Changes to a minibinder against cytidylate kinase

The target is cytidylate kinase from Planctomycetota.

Target sequence: MGPYLTLSREAGAGGSELARKVAERLHWDVLDNEIVEYMEQHYGTPRCLIQRVDEKHESWLSEILTSRIGGLGFSESTYTHRVAKLVLLAASHGNVVIVGRGAKYVLPRDRGLAVRVVASLDVRVHRVMNQQGISKKEAHRWILEKDRQRESYIREHFQQDDTDPHLYDLVLNVGEESLDEAANVIIDTVRRWSDKQQR

Starting binder sequence: MHSHFSFVSLLAKVAEKNPDISQEDVVFDFRGIIDYAKNLDVDYESRKQTIEQLRELVKSPEMKKVLERLKKNGVLEEIEELIKEN

Modelled complex:
Amino acid sequence: MGPYLTLSREAGAGGSELARKVAERLHWDVLDNEIVEYMEQHYGTPRCLIQRVDEKHESWLSEILTSRIGGLGFSESTYTHRVAKLVLLAASHGNVVIVGRGAKYVLPRDRGLAVRVVASLDVRVHRVMNQQGISKKEAHRWILEKDRQRESYIREHFQQDDTDPHLYDLVLNVGEESLDEAANVIIDTVRRWSDKQQR
Amino acid sequence: MHSHFSFVSLLAKVAEKNPDISQEDVVFDFRGIIDYAKNLDVDYESRKQTIEQLRELVKSPEMKKVLERLKKNGVLEEIEELIKEN
């Protein structure tokens, strides 16, 4: 299992773009759990990925799911279990950046890194305005609602405070400029961590 | 080559190794991924890039192997039509 990078982010901080930049430079895959959430809520359970995890999961995968789900006060909702299975499958392949939906609480901490990306409200509002082509008021409302939804999801399903900096190996505060330097910091951190694991 | 389409790469690998996966299941997952990309409100440029990257991944060697195995049912044409409509 591993290596992997889990990425938590504030709405509008550029976390999805950072994940893409980091994965491209590392030649890793990206698993963006917003896709699975969307499909579960509006479309249906992914058939190939989720069904095949159930049919082909190894005993070690089943043991991790049972331990992580039960031991973390994990909600037993079908959606949360499916997302956890997908996260564990991705982590078992390794070389993956996993964005959102509490991936850090599902995965062993010693096989990857946990990063949180934050930015000032002004930076996030301006980024959302520019990216979505909406007013400042609309962007502000969207950011507050997204942050609330993400924090509530973590509290409800993992009984954790996703904003607690002690839960991460790196918390990165980004500005309005290009995310390339932020990506370099994350990549350097991953590479230093990888070198230590080979000792 | 690594982007929001990690699900597509994983889908291709899973489908390649599991000959019992049907055309309907592959199309279902692609429709979900495409629908998500069209309705993503988080990042407008990311939506456009996601669609473009999905087109490139459909042409990948892994996906070509999958689509060739399922070609009898017109899966490639259906997936390309889904991408093109948007």
């Amino acid at each position: 299992m591993g290596p992997y990078l889990t990425l938590s982010r504030e709405a509008g901080a550029g976390g999805s773009e950072l994940a893409r930049k980091v994965a491209e430079r590392l030649h890793w895959d990206v698993l963006d759990n917003e896709i699975v959430e969307y499909m579960e809520q509006h479309y249906g359970t992914p058939r190939c990925l989720i069904q095949r995890v159930d049919e082909k999961h190894e005993s070690w995968l089943s043991e991790i799911l049972t331990s992580r789900i039960g031991g973390l006060g994990f909600s037993e909702s079908t959606y949360t279990h499916r997302v956890a299975k997908l996260v564990l499958l991705a982590a078992s392949h390794g070389n993956v950046v996993i964005v959102g939906r509490g991936a850090k609480y599902v995965l062993p901490r010693d096989r990857g890194l946990a990063v949180r990306v934050v930015a000032s409200l002004d930076v996030r509002v301006h980024r959302v305005m520019n990216q979505q082509g909406i007013s400042k008021k609309e962007a502000h409302r969207w950011i507050l609602e997204k942050d609330r939804q993400r924090e509530s999801y973590i509290r409800e399903h993992f009984q954790q405070d996703d904003t607690d900096p002690h839960l991460y190996d790196l918390v990165l505060n980004v500005g309005e400029e290009s995310l390339d330097e932020a990506a370099n910091v994350i990549i350097d951190t991953v590479r230093r961590w990888s070198d230590k694991q080979q000792r | 080559m690594h982007s929001h389409f990690s699900f597509v790469s994983l889908l291709a690998k899973v489908a390649e190794k599991n000959p019992d996966i049907s055309q309907e299941d592959v199309v279902f997952d692609f429709r979900g991924i495409i629908d998500y990309a069209k309705n993503l409100d988080v990042d407008y440029e990311s939506r456009k890039q996601t669609i473009e990257q999905l087109r490139e991944l459909v042409k990948s060697p892994e996906m070509k192997k999958v689509l060739e195995r399922l070609k009898k049912n017109g899966v490639l044409e259906e997936i390309e039509e889904l991408i093109k409509e948007n």

All structures and outcomes described here are computed predictions, plausible but not confirmed by measurement.

1. The first variant makes the binder changes F7→L and Q49→Y, and predicted affinity increases. In helix 1, the smaller leucine keeps hydrophobic contact with target L31, I35 and V36 while giving up D32 and L49. In helix 3, where glutamine had no stable partner, tyrosine lies against target R20 and V30. The binder also shifts, bringing its F5 onto target A90 and H93. The newly covered surface may explain the gain, though neither change is tested alone. This variant becomes the current lead.

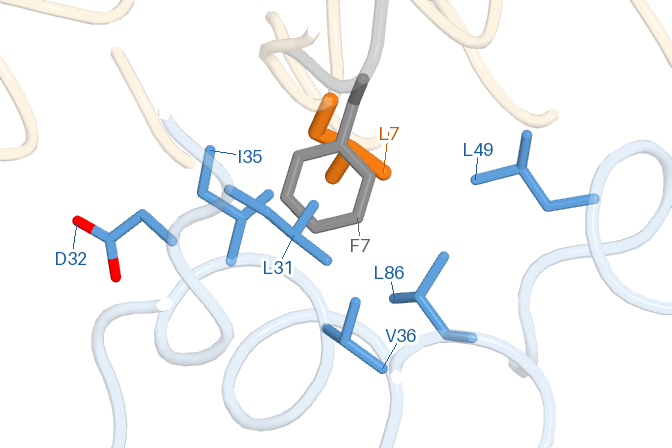
Binder change F7→L, with the old side chain in gray, the new one in orange, and target residues including L31, I35 and V36 in blue. Each close-up shows one of several predicted models, with close polar atoms joined by dashes; the discussion ignores those that don't recur across predictions.

2. Together, F5→V and E24→K are disfavored by the calculation. The binder's F5, in a loop, spans target D29, L89, A90 and H93, whereas the short valine reaches only target V30. In helix 2, lysine replaces a salt bridge to target R47 with a close pairing of positive charges. Either could be costly, and the current lead stays.

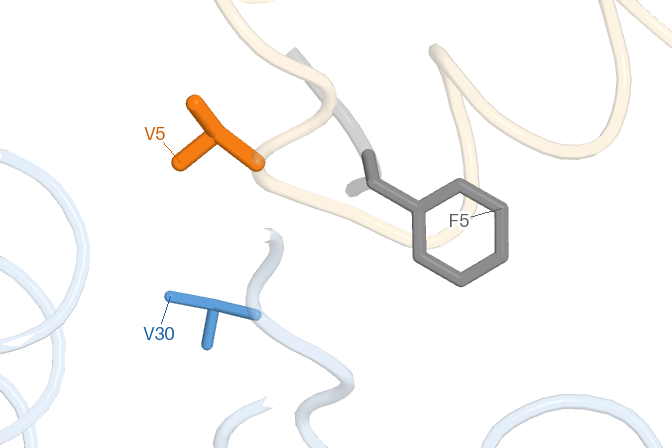
Binder change F5→V beside target V30, with the old binder superimposed on the new pose.

3. For F5→L with N18→H, the predicted effect is negative. Leucine still touches target D29 and H93 and adds a backbone hydrogen bond to the former, but loses target L89 and A90. Histidine rests against target R52 as asparagine did. This suggests that leucine covers the patch less well than a broad aromatic ring, and neither change is kept.

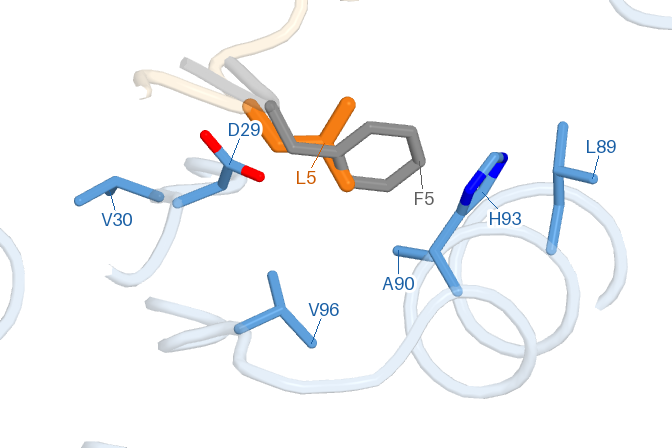
Binder change F5→L among target D29, L89, A90 and H93.

4. The pair D25→E and Y49→T is predicted to diminish binding. Glutamate keeps the charge and stays against target R47, yet the salt bridges to that arginine from binder positions 24 and 25 disappear. Threonine only grazes target S16 and R20, where tyrosine covered R20 and V30. Losing the ring is a plausible cost, although it cannot be separated from the lost salt bridges. The current lead stands.

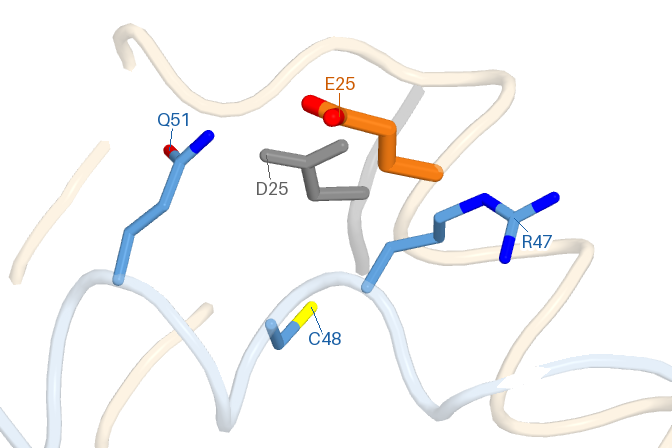
Binder change D25→E near target R47, C48 and Q51.

5. With H4→N and D29→V, predicted affinity decreases sharply. The binder's D29, in helix 2, hydrogen-bonds to the backbone of target R47 and C48. Valine has no polar side-chain atoms to do this and retains only contact with target P46. Position 4 meanwhile loses its backbone hydrogen bond to the target's own D29. Losses at separate sites may add up, and the variant is dropped.

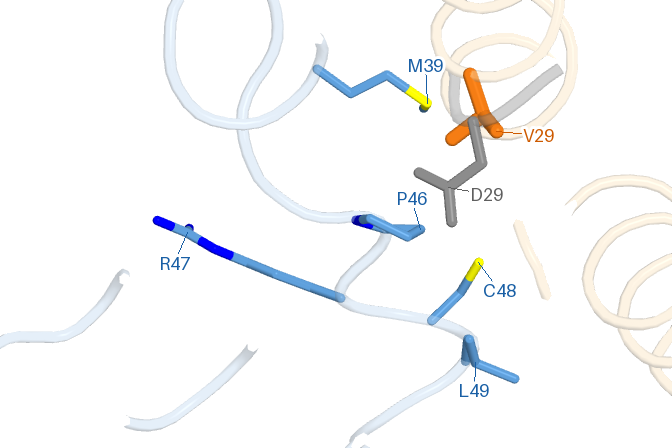
Binder change D29→V near target P46, R47 and C48.

6. Combining N18→Y with E45→K is predicted to be severely damaging. In the current lead, binder N18 touches target R52, while binder E45, in helix 3, hydrogen-bonds to target Q131 and the backbone of S16 and E17. The variant cannot be placed reliably on the target, so its contacts are unknown. Lysine probably suits a carboxylate's site poorly, but the tyrosine may contribute too. Both are discarded.

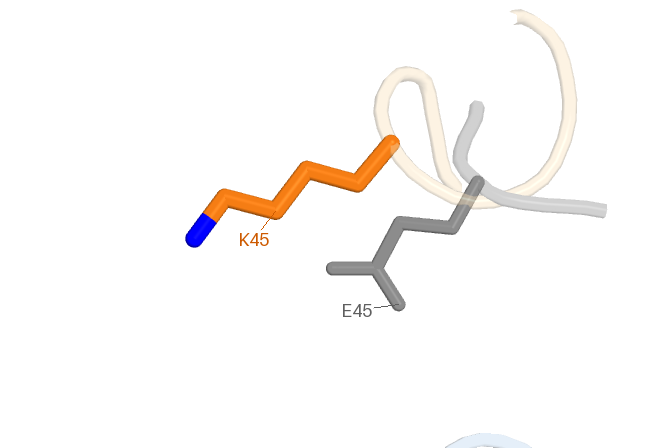
Binder change E45→K, with the old binder superimposed on the new pose.

7. The changes S3→T and L10→A are predicted to be tolerated, with essentially no effect on binding. Threonine brushes target D29 as lightly as serine did, and alanine in helix 1 still reaches target L49. Contacts at both positions are thus preserved, which fits the neutral result. The current lead is retained.

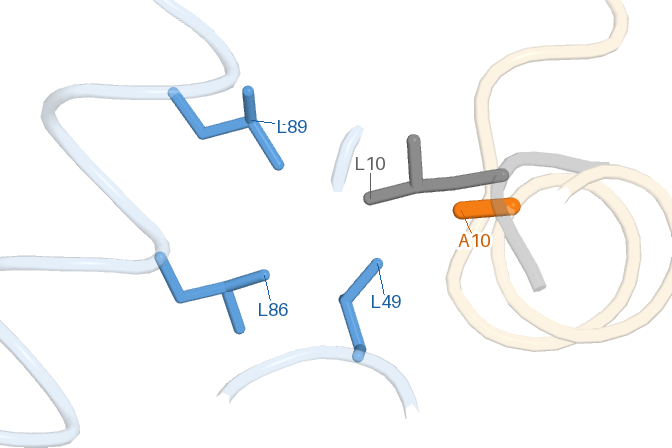
Binder change L10→A with target L49, L86 and L89.

8. The calculation favors F28→R with S46→D. In helix 3, serine's hydrogen bond to target D32 gives way to aspartate's salt bridges with target R9 and R20 and a hydrogen bond to S16. These attractions plausibly outweigh the like charge of target D32 nearby. In helix 2, arginine stays against target Y43 but loses phenylalanine's contacts with G44 and R47. Elsewhere, binder S3 and H4 gain hydrogen bonds to target D29, while binder D20 and E24 lose salt bridges. The credit cannot be divided, and both changes enter the current lead.

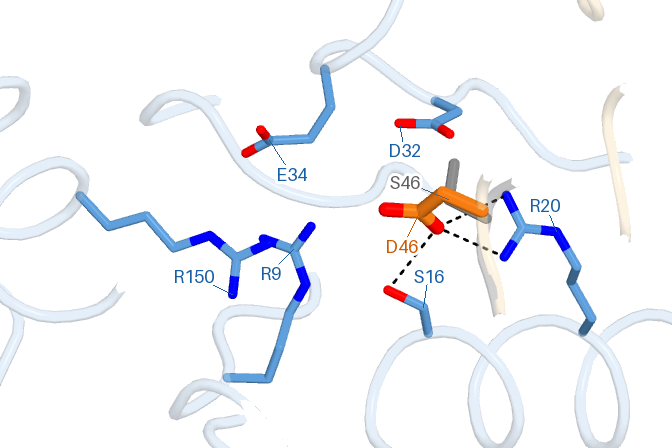
Binder change S46→D among target R9, S16, R20 and D32.

9. Predicted affinity decreases for the variant carrying H4→R and F5→A. Arginine preserves the backbone hydrogen bond to target D29 but not histidine's side-chain bond. Alanine touches only that same aspartate, leaving behind target L31, L89, A90 and H93. As with valine and leucine, a smaller residue at binder position 5 seems to cover too little of this largely hydrophobic patch. The current lead is unchanged.

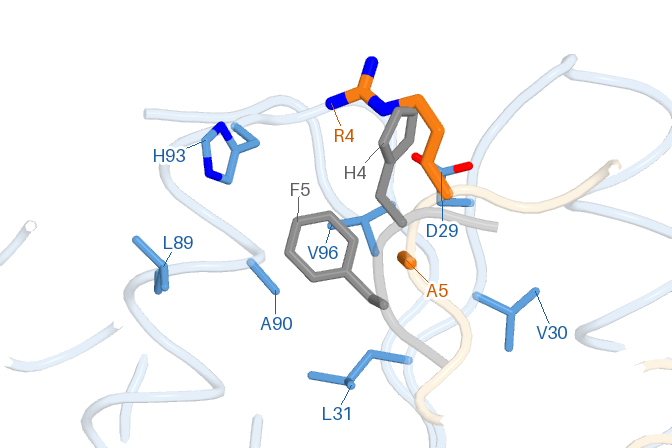
Binder changes F5→A and H4→R with target D29, L31, L89, A90 and H93.

10. Pairing F5→L with D43→W is strongly disfavored by the calculation. Leucine loses target L31 and L89, though it picks up V96. In the loop before helix 3, tryptophan lies against target V128, Q131 and W142 but cannot reproduce aspartate's salt bridge to target R150. The drop is larger than in the earlier F5→L variant, suggesting that the lost charge matters, although the backgrounds differ. Neither change is adopted.

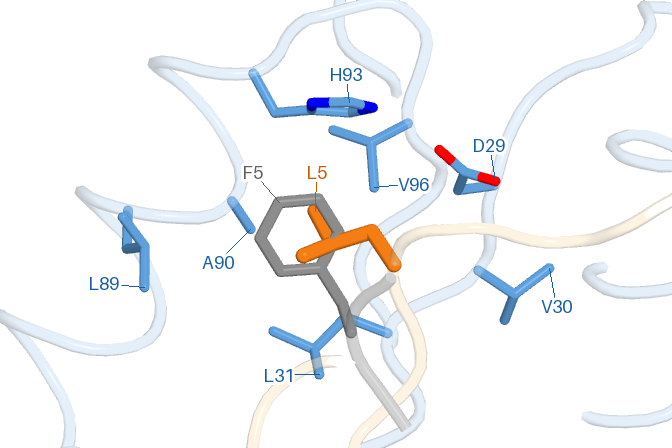
Binder change F5→L with target L31, A90, H93 and V96.

11. The variant with D25→Q and D43→E is predicted to boost binding. Glutamate keeps the salt bridge to target R150 and the contact with W142, and adds a hydrogen bond to the backbone of target G12, probably through its longer reach. Glutamine gives up the salt bridge to target R47, and binder D29 loses its bond to that residue's backbone, so these links appear dispensable here. The glutamate offers the more obvious explanation, but it is not tested alone. Both changes join the current lead.

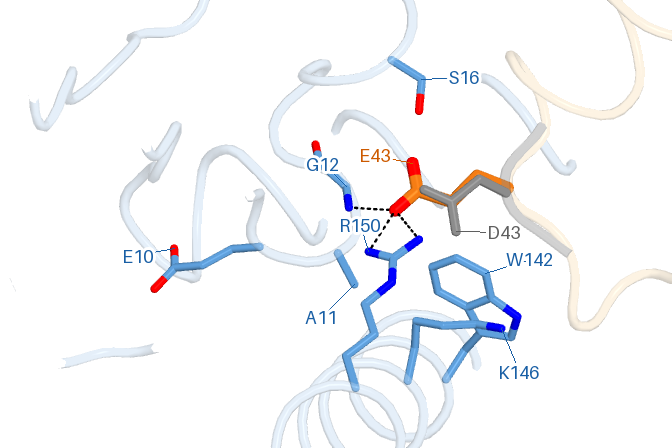
Binder change D43→E near target G12, W142 and R150.

12. For L7→E and L11→K, the predicted effect is strongly negative. In the current lead, binder L7 nestles against target I35, V36 and M39, and binder L11 against target P46. No dependable binding arrangement emerges for the variant. A likely reason is that charged side chains lose favorable interactions with water when pressed onto a nonpolar surface. Both leucines stay.

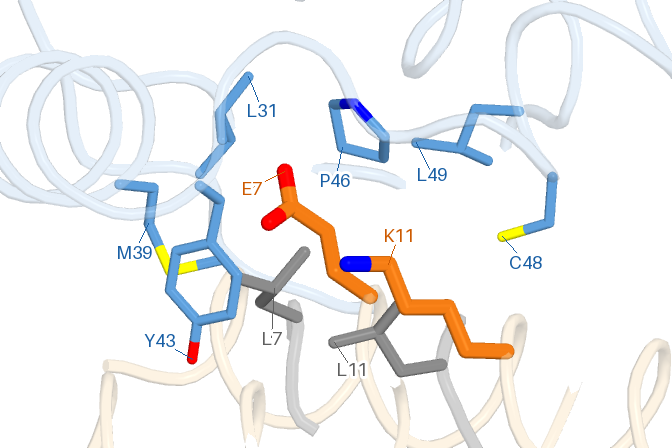
Binder changes L7→E and L11→K with target L31, M39, P46 and L49, the old binder superimposed on the new pose.

13. Introducing L7→I and E43→Y is predicted to diminish binding greatly. Isoleucine holds target I35 and V36 but misses M39. Tyrosine keeps contact with target W142 and hydrogen-bonds to Q131, yet forfeits the R150 salt bridge and the G12 backbone bond. Binder L40 and D41 also lose backbone bonds to target W142 and K146. As with tryptophan, an aromatic ring seems a poor substitute for an acid at binder position 43, and the variant is set aside.

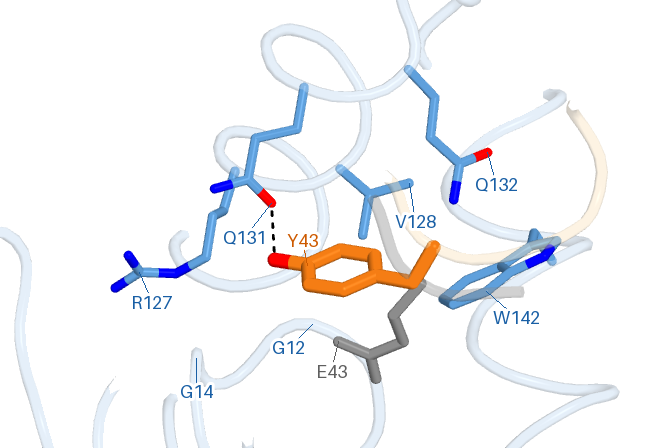
Binder change E43→Y near target G12, Q131 and W142.

14. With S3→R and N18→T, predicted affinity decreases steeply. Arginine trades serine's hydrogen bond to target D29 for one to the backbone of target W28, and binder H4 and L40 lose their backbone bonds to the target. Position 18 has no lasting contact before or after. The bulky arginine may unsettle the binder's opening loop, but the contacts do not fully explain so large a drop. The current lead remains.

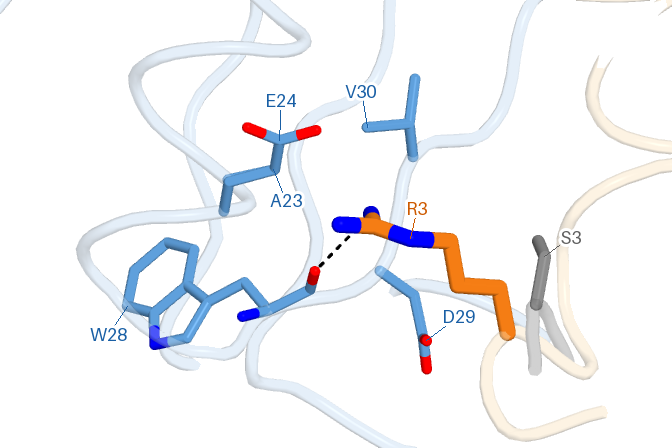
Binder change S3→R near target W28, D29 and V30.

15. The calculation heavily disfavors Y44→R combined with E45→D. Arginine touches target Q131 as tyrosine did. Aspartate, however, loses glutamate's salt bridge to target R127 and its hydrogen bonds to Q131 and the E17 backbone, while staying near the negative charge of target E17. Binder position 45 therefore seems to need length as well as charge. Neither change is carried forward.

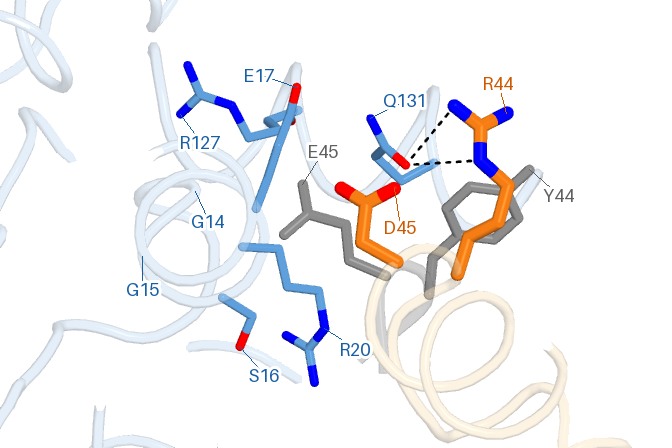
Binder changes E45→D and Y44→R with target E17, R127 and Q131.

16. The combination of S3→N and L11→W is predicted to be highly damaging. Asparagine touches target H93 instead of hydrogen-bonding to target D29. Tryptophan extends beyond target P46 to M39 and L49, but binder L7 loses its own contact with M39. The large ring may crowd its neighbor, or the loss at position 3 may dominate. The current lead is kept.

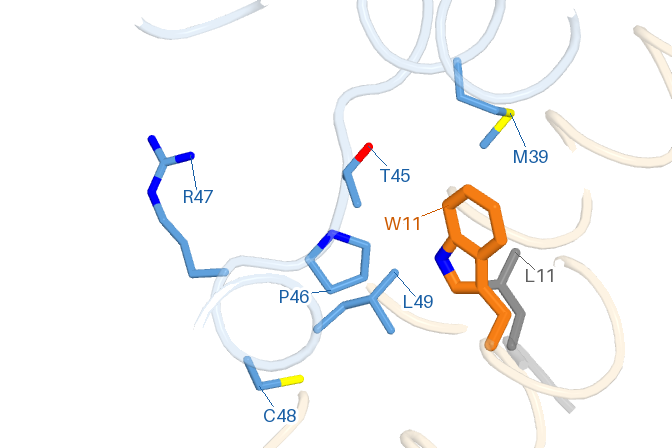
Binder change L11→W among target M39, P46 and L49.

The best design overall is variant 11, which carries F7→L, D25→Q, F28→R, D43→E, S46→D and Q49→Y. The calculation favors it far above the starting binder and models its interface with confidence.

Final binder sequence: MHSHFSLVSLLAKVAEKNPDISQEQVVRDFRGIIDYAKNLDVEYEDRKYTIEQLRELVKSPEMKKVLERLKKNGVLEEIEELIKEN

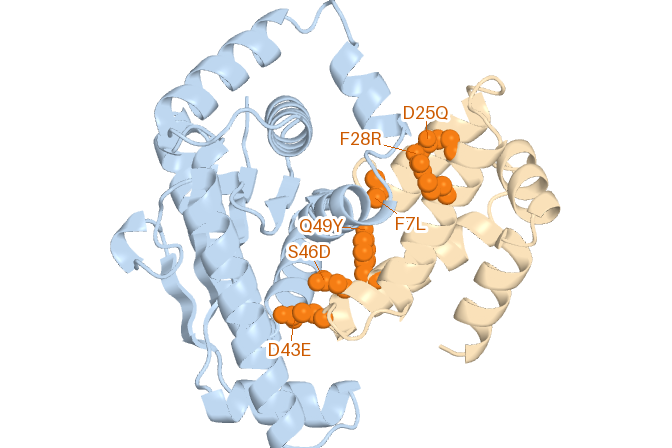
The whole final complex, with the target in pale blue, the binder in pale orange and side chains that differ from the start as orange spheres.

Because changes come in pairs, the preferences of single positions are inferences. The predictions favor acidic residues in and just before the binder's helix 3: E43 facing target R150 and the G12 backbone, E45 reaching target R127, Q131 and the E17 backbone, and D46 meeting target S16 and R20. They also favor well-fitted hydrophobic side chains, with the aromatic F5 on target L31, A90 and H93, L7 on target I35, V36 and M39, L11 on target P46, and the ring of Y49 against target R20. Near target D29, the binder's small S3 and polar H4 supply hydrogen bonds. Binder D35, Y36 and N39 meet the target around Y38, though no variant tests them.

The predictions argue against charges at binder positions 7 and 11, a smaller residue at 5, tryptophan at 11, arginine or asparagine at 3, aromatic rings at 43, and a shorter or positive side chain at 45. Replacing binder D29 with valine also looks risky. By contrast, alanine at binder position 10 is predicted to be tolerated, and salt bridges to target R47 can apparently be given up when contacts improve elsewhere.